# Nanobody designs against a tetratricopeptide repeat-containing protein

The target is a tetratricopeptide repeat-containing protein from Flavobacteriaceae, or possibly one domain of it.

Target sequence: MNREDFFESLDADNPPEDFAPALKVLWHDAQEDWEAAHDIAQDMPDNLGSWLHGYLHLKEGDRWNAAYWYRQANQPFPESGITAEFDRLLEYLLNT

Starting nanobody, numbered sequentially along the chain: EVQLVESGGGLVQAGGSLRLSCVASGISVSKAALAWYRQPPGNERDWVATIHKAYTAYADSVKGRFTVSRDNAKNTLYLQMNSLEPEDTATYYCWDYGKKIWGQGTLVTVSS

This is the structural model for those sequences.
Amino acid sequence: MNREDFFESLDADNPPEDFAPALKVLWHDAQEDWEAAHDIAQDMPDNLGSWLHGYLHLKEGDRWNAAYWYRQANQPFPESGITAEFDRLLEYLLNT
Amino acid sequence: EVQLVESGGGLVQAGGSLRLSCVASGISVSKAALAWYRQPPGNERDWVATIHKAYTAYADSVKGRFTVSRDNAKNTLYLQMNSLEPEDTATYYCWDYGKKIWGQGTLVTVSS
Repeated sequence: MNREDFFESLDADNPPEDFAPALKVLWHDAQEDWEAAHDIAQDMPDNLGSWLHGYLHLKEGDRWNAAYWYRQANQPFPESGITAEFDRLLEYLLNT
Repeated sequence: EVQLVESGGGLVQAGGSLRLSCVASGISVSKAALAWYRQPPGNERDWVATIHKAYTAYADSVKGRFTVSRDNAKNTLYLQMNSLEPEDTATYYCWDYGKKIWGQGTLVTVSS
């Protein structure tokens, strides 16, 4: 899967069923549906789930909660803003 | 019918700036997932930048120099290109991911 495929999928009403949970989080986030994205991320038990969870709280301005989740994810707390962090997450997922 | 029409290309010296326009009809640039691609002479089309709602992303080769934006009232997508290099010479296309429609392209030539 590449970046073009991800953005092509955004024309549909729902994420592709074969997207991994992490990609579905970013899909819903790109659609500006924070609740749907958060519902998936909070149920992911791994470090990637924590990273996505922290990102979503950062996006809503809850830096305290975001910092907790970034620590759980063992990821650096972002200093470059939300658009850069979305891009970093998407690039990570597309390369794994 | 969806149409994308690029304009604003031309000849520019290295270090210069250009702003490209892509006027859309049949879609709303405020809602569509849109991109700029470029095709250097004799090469394949390369992704340049993407915009969807609040999100933008850029190819590594153009980060910090190019900015994608839009004017919803004019239904127009823009690409501001600064610090142009000869390697930026290409035909630039706008693309609608959902409709899978290309514009006709606008040629940018960057001279040394």

All structures and effects on binding described here come from computational prediction, and none has been measured in an experiment.

## The CDR loops

The first design combines T56R in CDR2 with K100F in CDR3 and scores below the parent, meaning the best design so far, here the starting nanobody. One substitution adds a positive charge and the other exchanges one for an aromatic ring. Neither design is placed reliably on the target, so contacts cannot explain the difference.

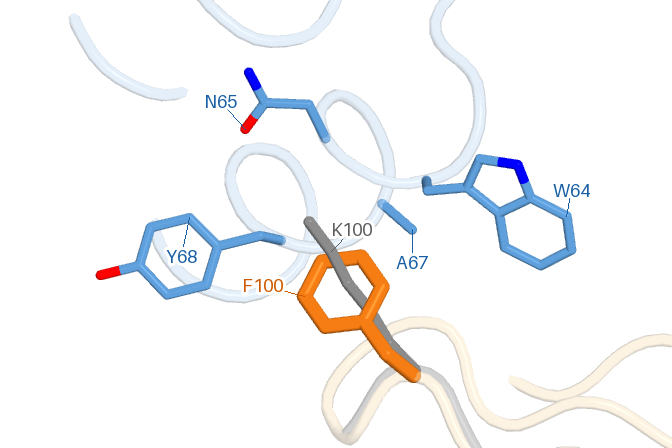
K100F near target Trp64, Asn65 and Tyr68, with the old binder laid onto the new pose; in all close-ups the old side chain is gray, the new one orange and target residues blue. These views use one predicted model apiece and draw its polar contacts as dashes; the text goes by what most predictions agree on, which may be fewer bonds.

With A33K in CDR1, the design ranks below the parent. A long, charged side chain replaces a methyl group, and the binding mode remains undefined.

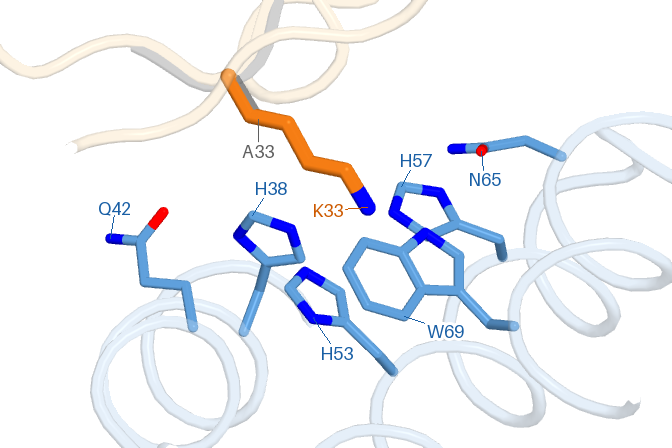
A33K near target His38, Gln42 and Trp69, with the old binder laid onto the new pose.

Y97W, in CDR3, also scores below the parent. Tryptophan offers more aromatic surface than tyrosine, but no dependable interface emerges in which to judge its fit.

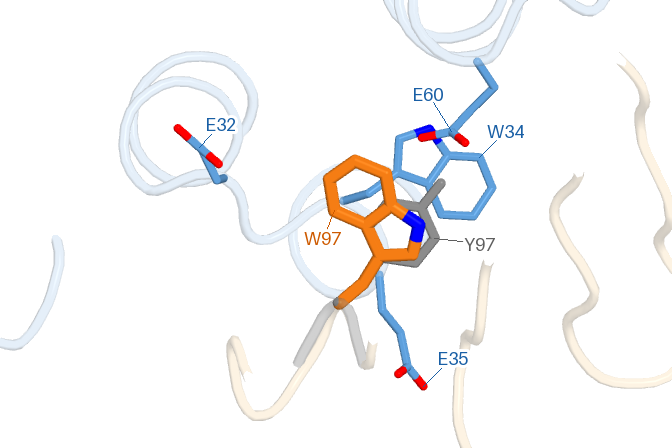
Y97W near target Glu32, Trp34 and Glu35, with the old binder laid onto the new pose.

Substituting H52T in CDR2 gives a score below the parent's. The imidazole ring becomes a small, branched, polar side chain, and the nanobody's position stays uncertain.

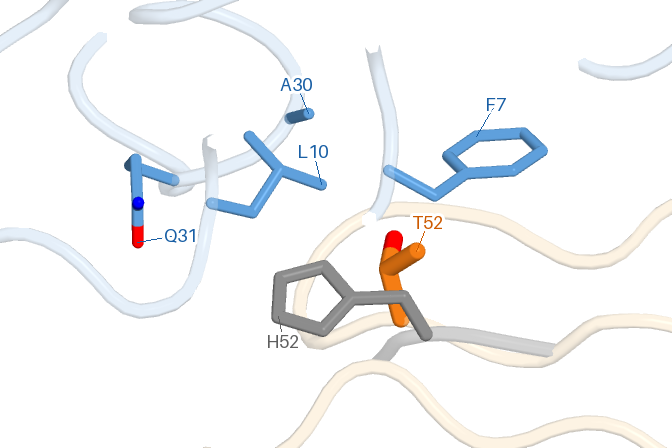
H52T with target Phe7, Leu10, Ala30 and Gln31.

T50N in CDR2 and Y97E in CDR3 together score below the parent. The pair introduces an amide and trades an aromatic ring for a negative charge. With no trustworthy complex, neither can be singled out as the cause.

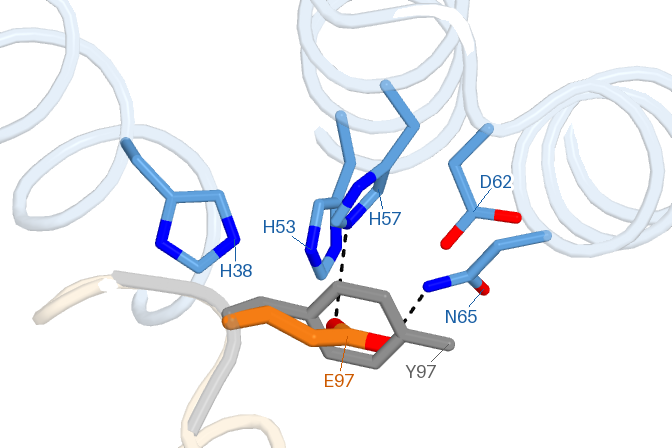
Y97E near target His38, His53 and His57, with the old binder laid onto the new pose.

The H52V design comes in below the parent. Valine is a nonpolar counterpart of threonine, and neither small residue at this CDR2 position settles the nanobody onto a site.

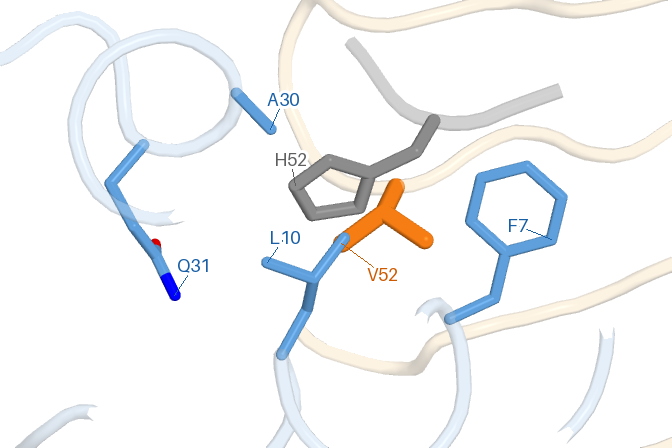
H52V with target Phe7, Leu10, Ala30 and Gln31.

A57L, in CDR2, scores above the parent and is carried forward. A well-defined complex now appears, with binder Leu57 against target Phe7, Phe86 and Asp87, all in helices. Leucine reaches farther than alanine, and covering the phenylalanines with a hydrophobic side chain plausibly anchors the nanobody.

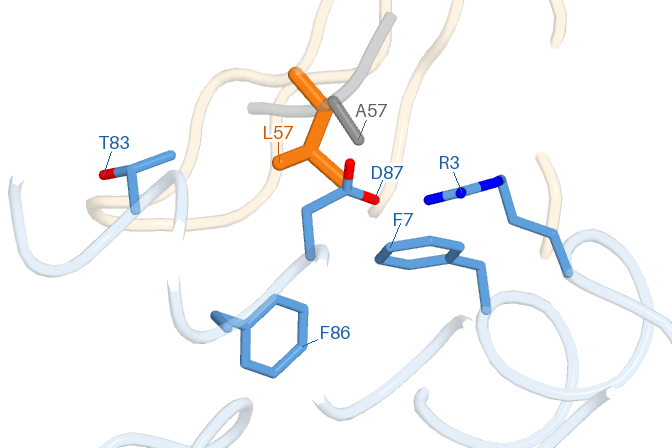
A57L with target Phe7, Phe86 and Asp87.

## Position 57 and the surrounding loop residues

Combining T50Y and L57K, both in CDR2, puts the design far below the parent. Binder Thr50 and Leu57 both rest against target Phe7 in the parent, whereas the variant has no reliable placement. Tyrosine may crowd this spot, or lysine may bring a charge onto a nonpolar surface; the pair does not separate these possibilities.

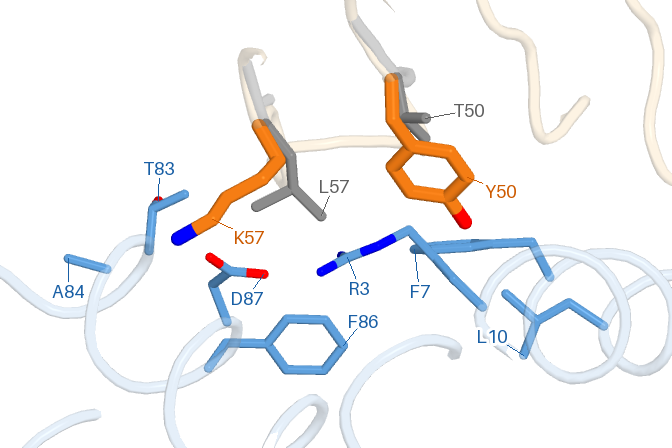
L57K and T50Y, laid onto the earlier pose, with target Phe7, Phe86 and Asp87.

The design carrying L57M and K100Q scores far below the parent. The predicted complex again becomes uncertain. Methionine is hydrophobic but more flexible than leucine, and glutamine cannot reproduce the salt bridge between Lys100 in CDR3 and target Glu8. Either substitution could account for the drop.

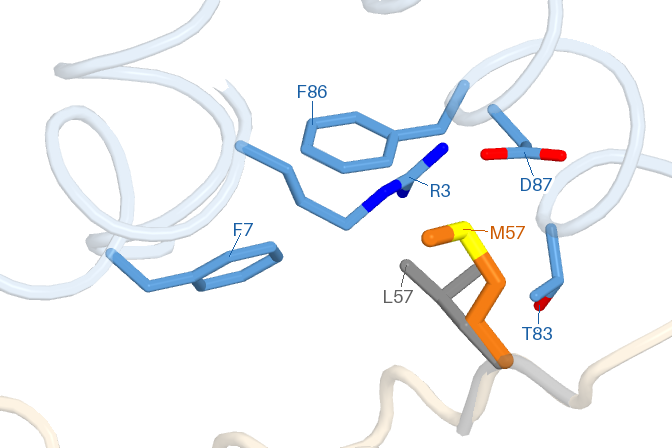
L57M, laid onto the earlier pose, with target Phe7, Phe86 and Asp87.

H52Y with Y97N falls far below the parent. Binder His52 had touched target Leu10 and hydrogen-bonded to the backbone of Ala30, while binder Tyr97 lay along target Glu4, Phe7 and Glu8. The variant lacks a clear binding mode. Asparagine offers much less contact surface than the ring it replaces, though the bulkier residue at 52 may also contribute.

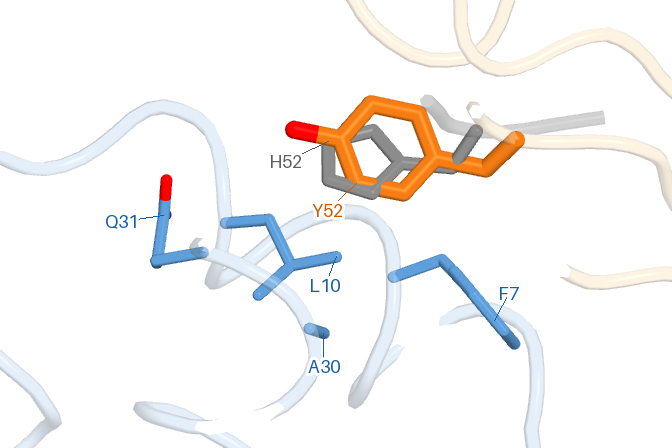
H52Y with target Phe7, Leu10, Ala30 and Gln31.

A33P together with L57F scores above the parent, and both substitutions are kept. In CDR1, Ala33 had touched target Phe7, whereas Pro33 meets target Leu10 and Asp11. Binder Phe57 keeps target Phe7 and Phe86 but no longer reaches Asp87. Elsewhere, framework Trp47 gains contact with target Phe7, and binder His52 and Lys53 engage target Gln31, the histidine through a hydrogen bond. Proline may stiffen its loop and phenylalanine may suit its aromatic neighbors, but their contributions are not isolated.

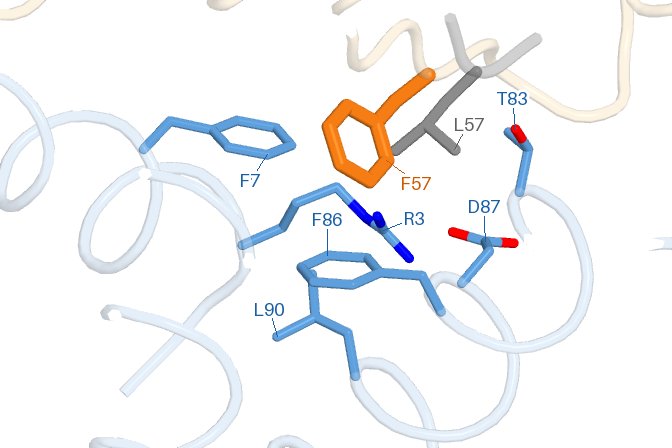
L57F with target Phe7, Phe86 and Asp87.

## CDR1 and CDR3 at the target's N-terminal helix

Y97F scores about level with the parent, so Tyr97 stays. The tyrosine lies against target Phe7 and Glu8, and phenylalanine keeps these contacts while adding Glu4. The ring appears to do the work here, with little contribution from the hydroxyl.

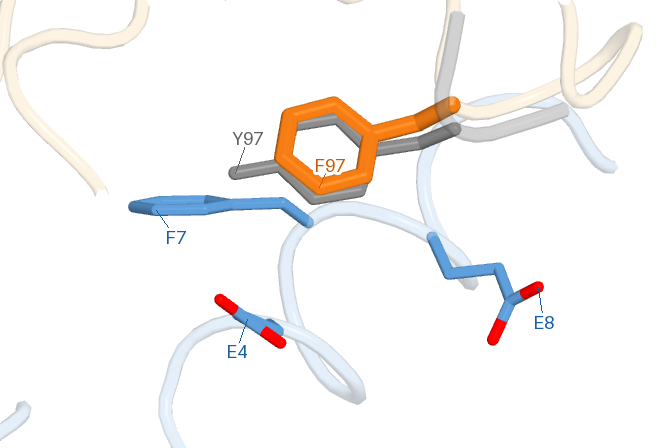
Y97F with target Glu4, Phe7 and Glu8.

With P33V the score is essentially unchanged, and the parent keeps Pro33. Valine preserves the contacts with target Leu10 and Asp11 and also reaches Phe7. Proline's backbone constraint therefore seems dispensable when another compact, nonpolar side chain fills the space.

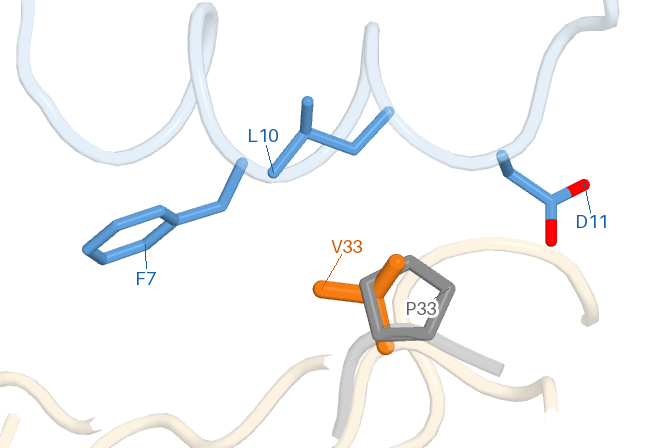
P33V with target Phe7, Leu10 and Asp11.

P33S scores far below the parent. Where proline sat against target Leu10 and Asp11, serine leaves the whole complex poorly defined. Since valine is tolerated, the likelier cause is the loss of nonpolar surface, or a hydroxyl placed beside the leucine, rather than the loss of rigidity.

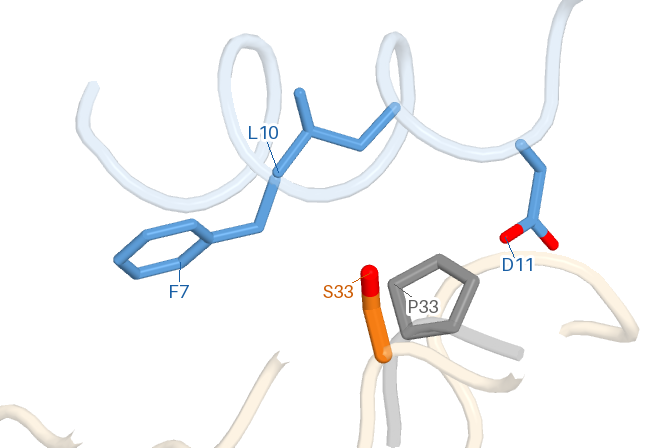
P33S with target Phe7, Leu10 and Asp11.

Pairing T50V with Y97D yields a design far below the parent. Binder Thr50 and Tyr97 both touched target Phe7, and the nanobody can no longer be positioned reliably. Valine nearly matches threonine in shape, while aspartate removes a ring and would put a negative charge near target Glu8. That makes Y97D the more plausible cause, although it is not tested alone.

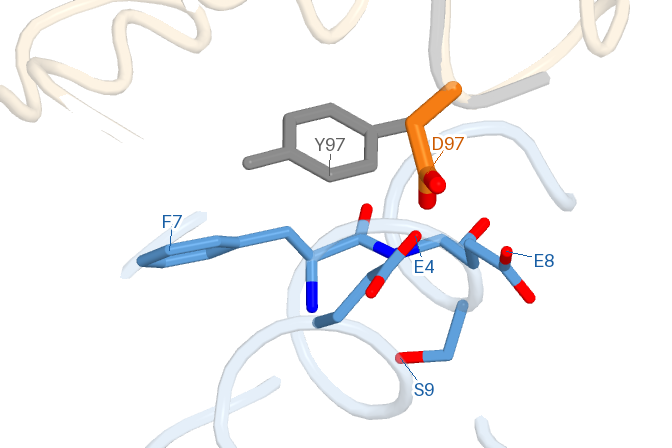
Y97D, laid onto the earlier pose, with target Glu4, Phe7 and Glu8.

P33Q plus Y97I ranks far below the parent. The parent's contacts from binder Pro33 to target Leu10 and Asp11, and from binder Tyr97 to target Phe7 and Glu8, give way to an uncertain arrangement. Glutamine is longer and more polar than proline, and isoleucine lacks the flat face of a ring. Both could fit poorly.

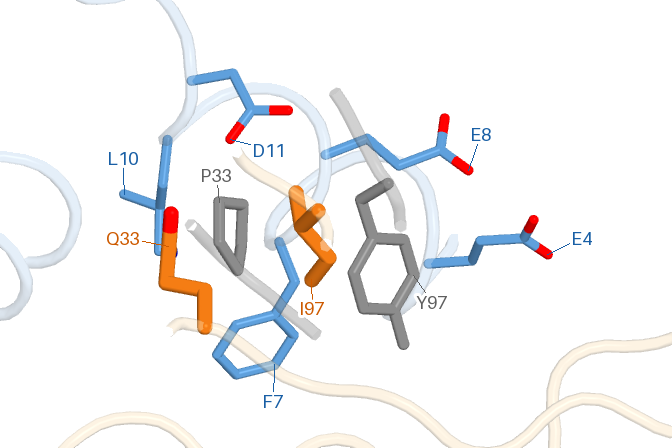
Y97I and P33Q with target Phe7, Glu8, Leu10 and Asp11.

## CDR2 around target Ala30 and Phe86

H52F and Y55L together score far above the parent and are carried forward. Binder His52 had touched target Leu10 and hydrogen-bonded to Gln31; Phe52 instead lies across Leu10, Ala30 and Gln31. Binder Tyr55 had hydrogen-bonded to target Asp29, at both backbone and side chain, and to Lys59. Leu55 gives up those bonds and the contact with Asp29 but stays against target Ala30 and Phe86, while binder Phe57 gains target Asp87. The result suggests that a close nonpolar fit is worth more here than the lost hydrogen bonds, though the credit belongs to the pair.

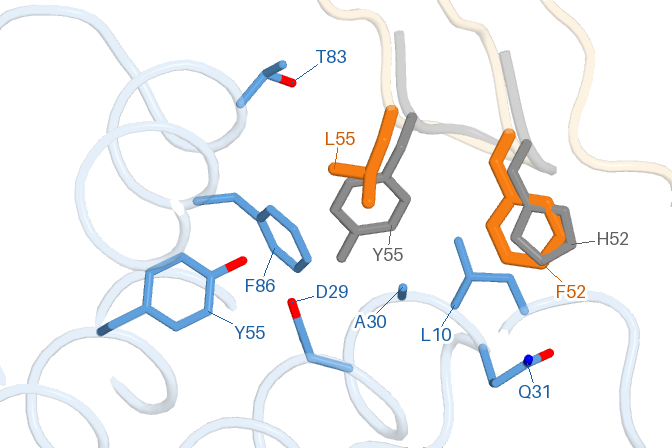
Y55L and H52F with the target's Leu10, Asp29, Ala30, Gln31 and Phe86.

T56I with F57Y scores far below the parent. Binder residue 56 only grazes target Thr83, whether it is threonine or isoleucine. Binder Tyr57 retains target Phe7 and Asp87 but loses Phe86 and meets Arg3, and binder Leu55 shifts from target Ala30 to Phe7. New hydrogen bonds, from binder Tyr37 to target Glu4 and from the binder's Ala54 backbone to target Glu32, do not compensate. The added hydroxyl may push the ring away from Phe86, but an effect of Ile56 on the loop cannot be excluded.

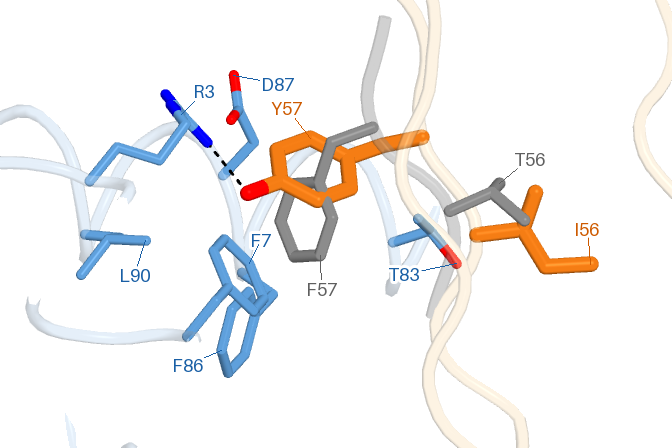
F57Y and T56I with target Arg3, Phe7, Thr83, Phe86 and Asp87.

F52Q leaves the design far below the parent. Glutamine still touches target Leu10 and Ala30 and adds a hydrogen bond to the Ala30 backbone, but it loses Gln31. Binder Pro33 separates from target Leu10 and Asp11, and binder Trp47 from target Arg3, while binder Lys99 forms a salt bridge with target Asp11. The phenyl ring seems to support a fit extending beyond its own contacts, which the new polar interactions do not replace.

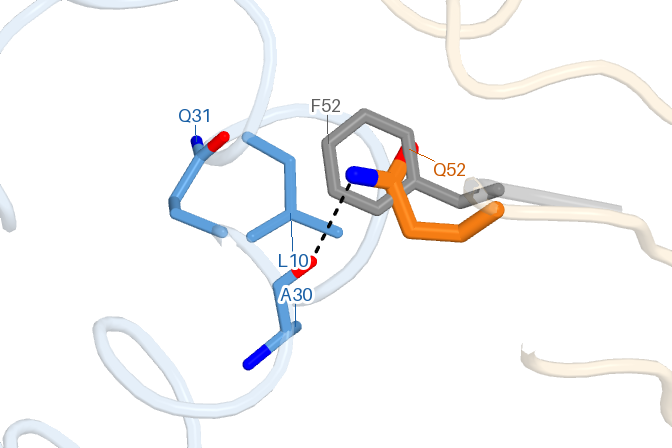
F52Q with target Leu10, Ala30 and Gln31.

## The assembled interface

The best design overall carries A33P, H52F, Y55L and A57F, the last reached by way of leucine. It scores far above the starting nanobody, and its interface is predicted with confidence.

Final sequence: EVQLVESGGGLVQAGGSLRLSCVASGISVSKAPLAWYRQPPGNERDWVATIFKALTFYADSVKGRFTVSRDNAKNTLYLQMNSLEPEDTATYYCWDYGKKIWGQGTLVTVSS

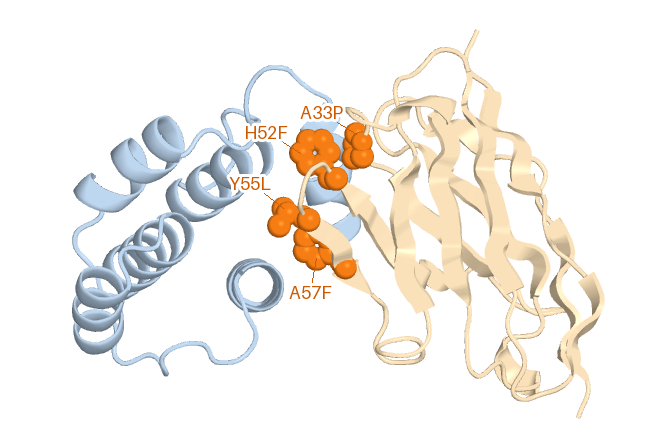
The whole final complex, with the target pale blue, the binder pale orange and side chains that differ from the start as orange spheres.

The predictions favor a binder that covers the nonpolar surface formed by target Phe7, Leu10, Ala30 and Phe86, chiefly with CDR2. Binder position 57 calls for a sizeable hydrophobic residue, leucine or phenylalanine, against target Phe7 and Phe86. Phenylalanine at 52 spans target Leu10, Ala30 and Gln31, and leucine at 55 links target Ala30 and Phe86. Position 33 suits a compact nonpolar residue, proline or valine, beside target Leu10 and Asp11. At 97, tyrosine or phenylalanine lies along target Glu4, Phe7 and Glu8.

Around this core, the modelled complex keeps binder Thr50 against target Phe7, Trp47 against target Arg3, Lys53 beside target Gln31 and Glu32, and Lys100 in a salt bridge with target Glu8. None of these binder residues is varied alone, so their importance is less certain.

The clearest things to avoid are serine at 33 and glutamine at 52, each of which sharply lowers predicted binding by itself. Lysine, methionine or tyrosine at 57 and nonaromatic residues at 97 also fare badly, though always alongside another substitution. Across the series, the predictions favor well-fitted nonpolar contact over extra hydrogen bonds or salt bridges gained at its expense.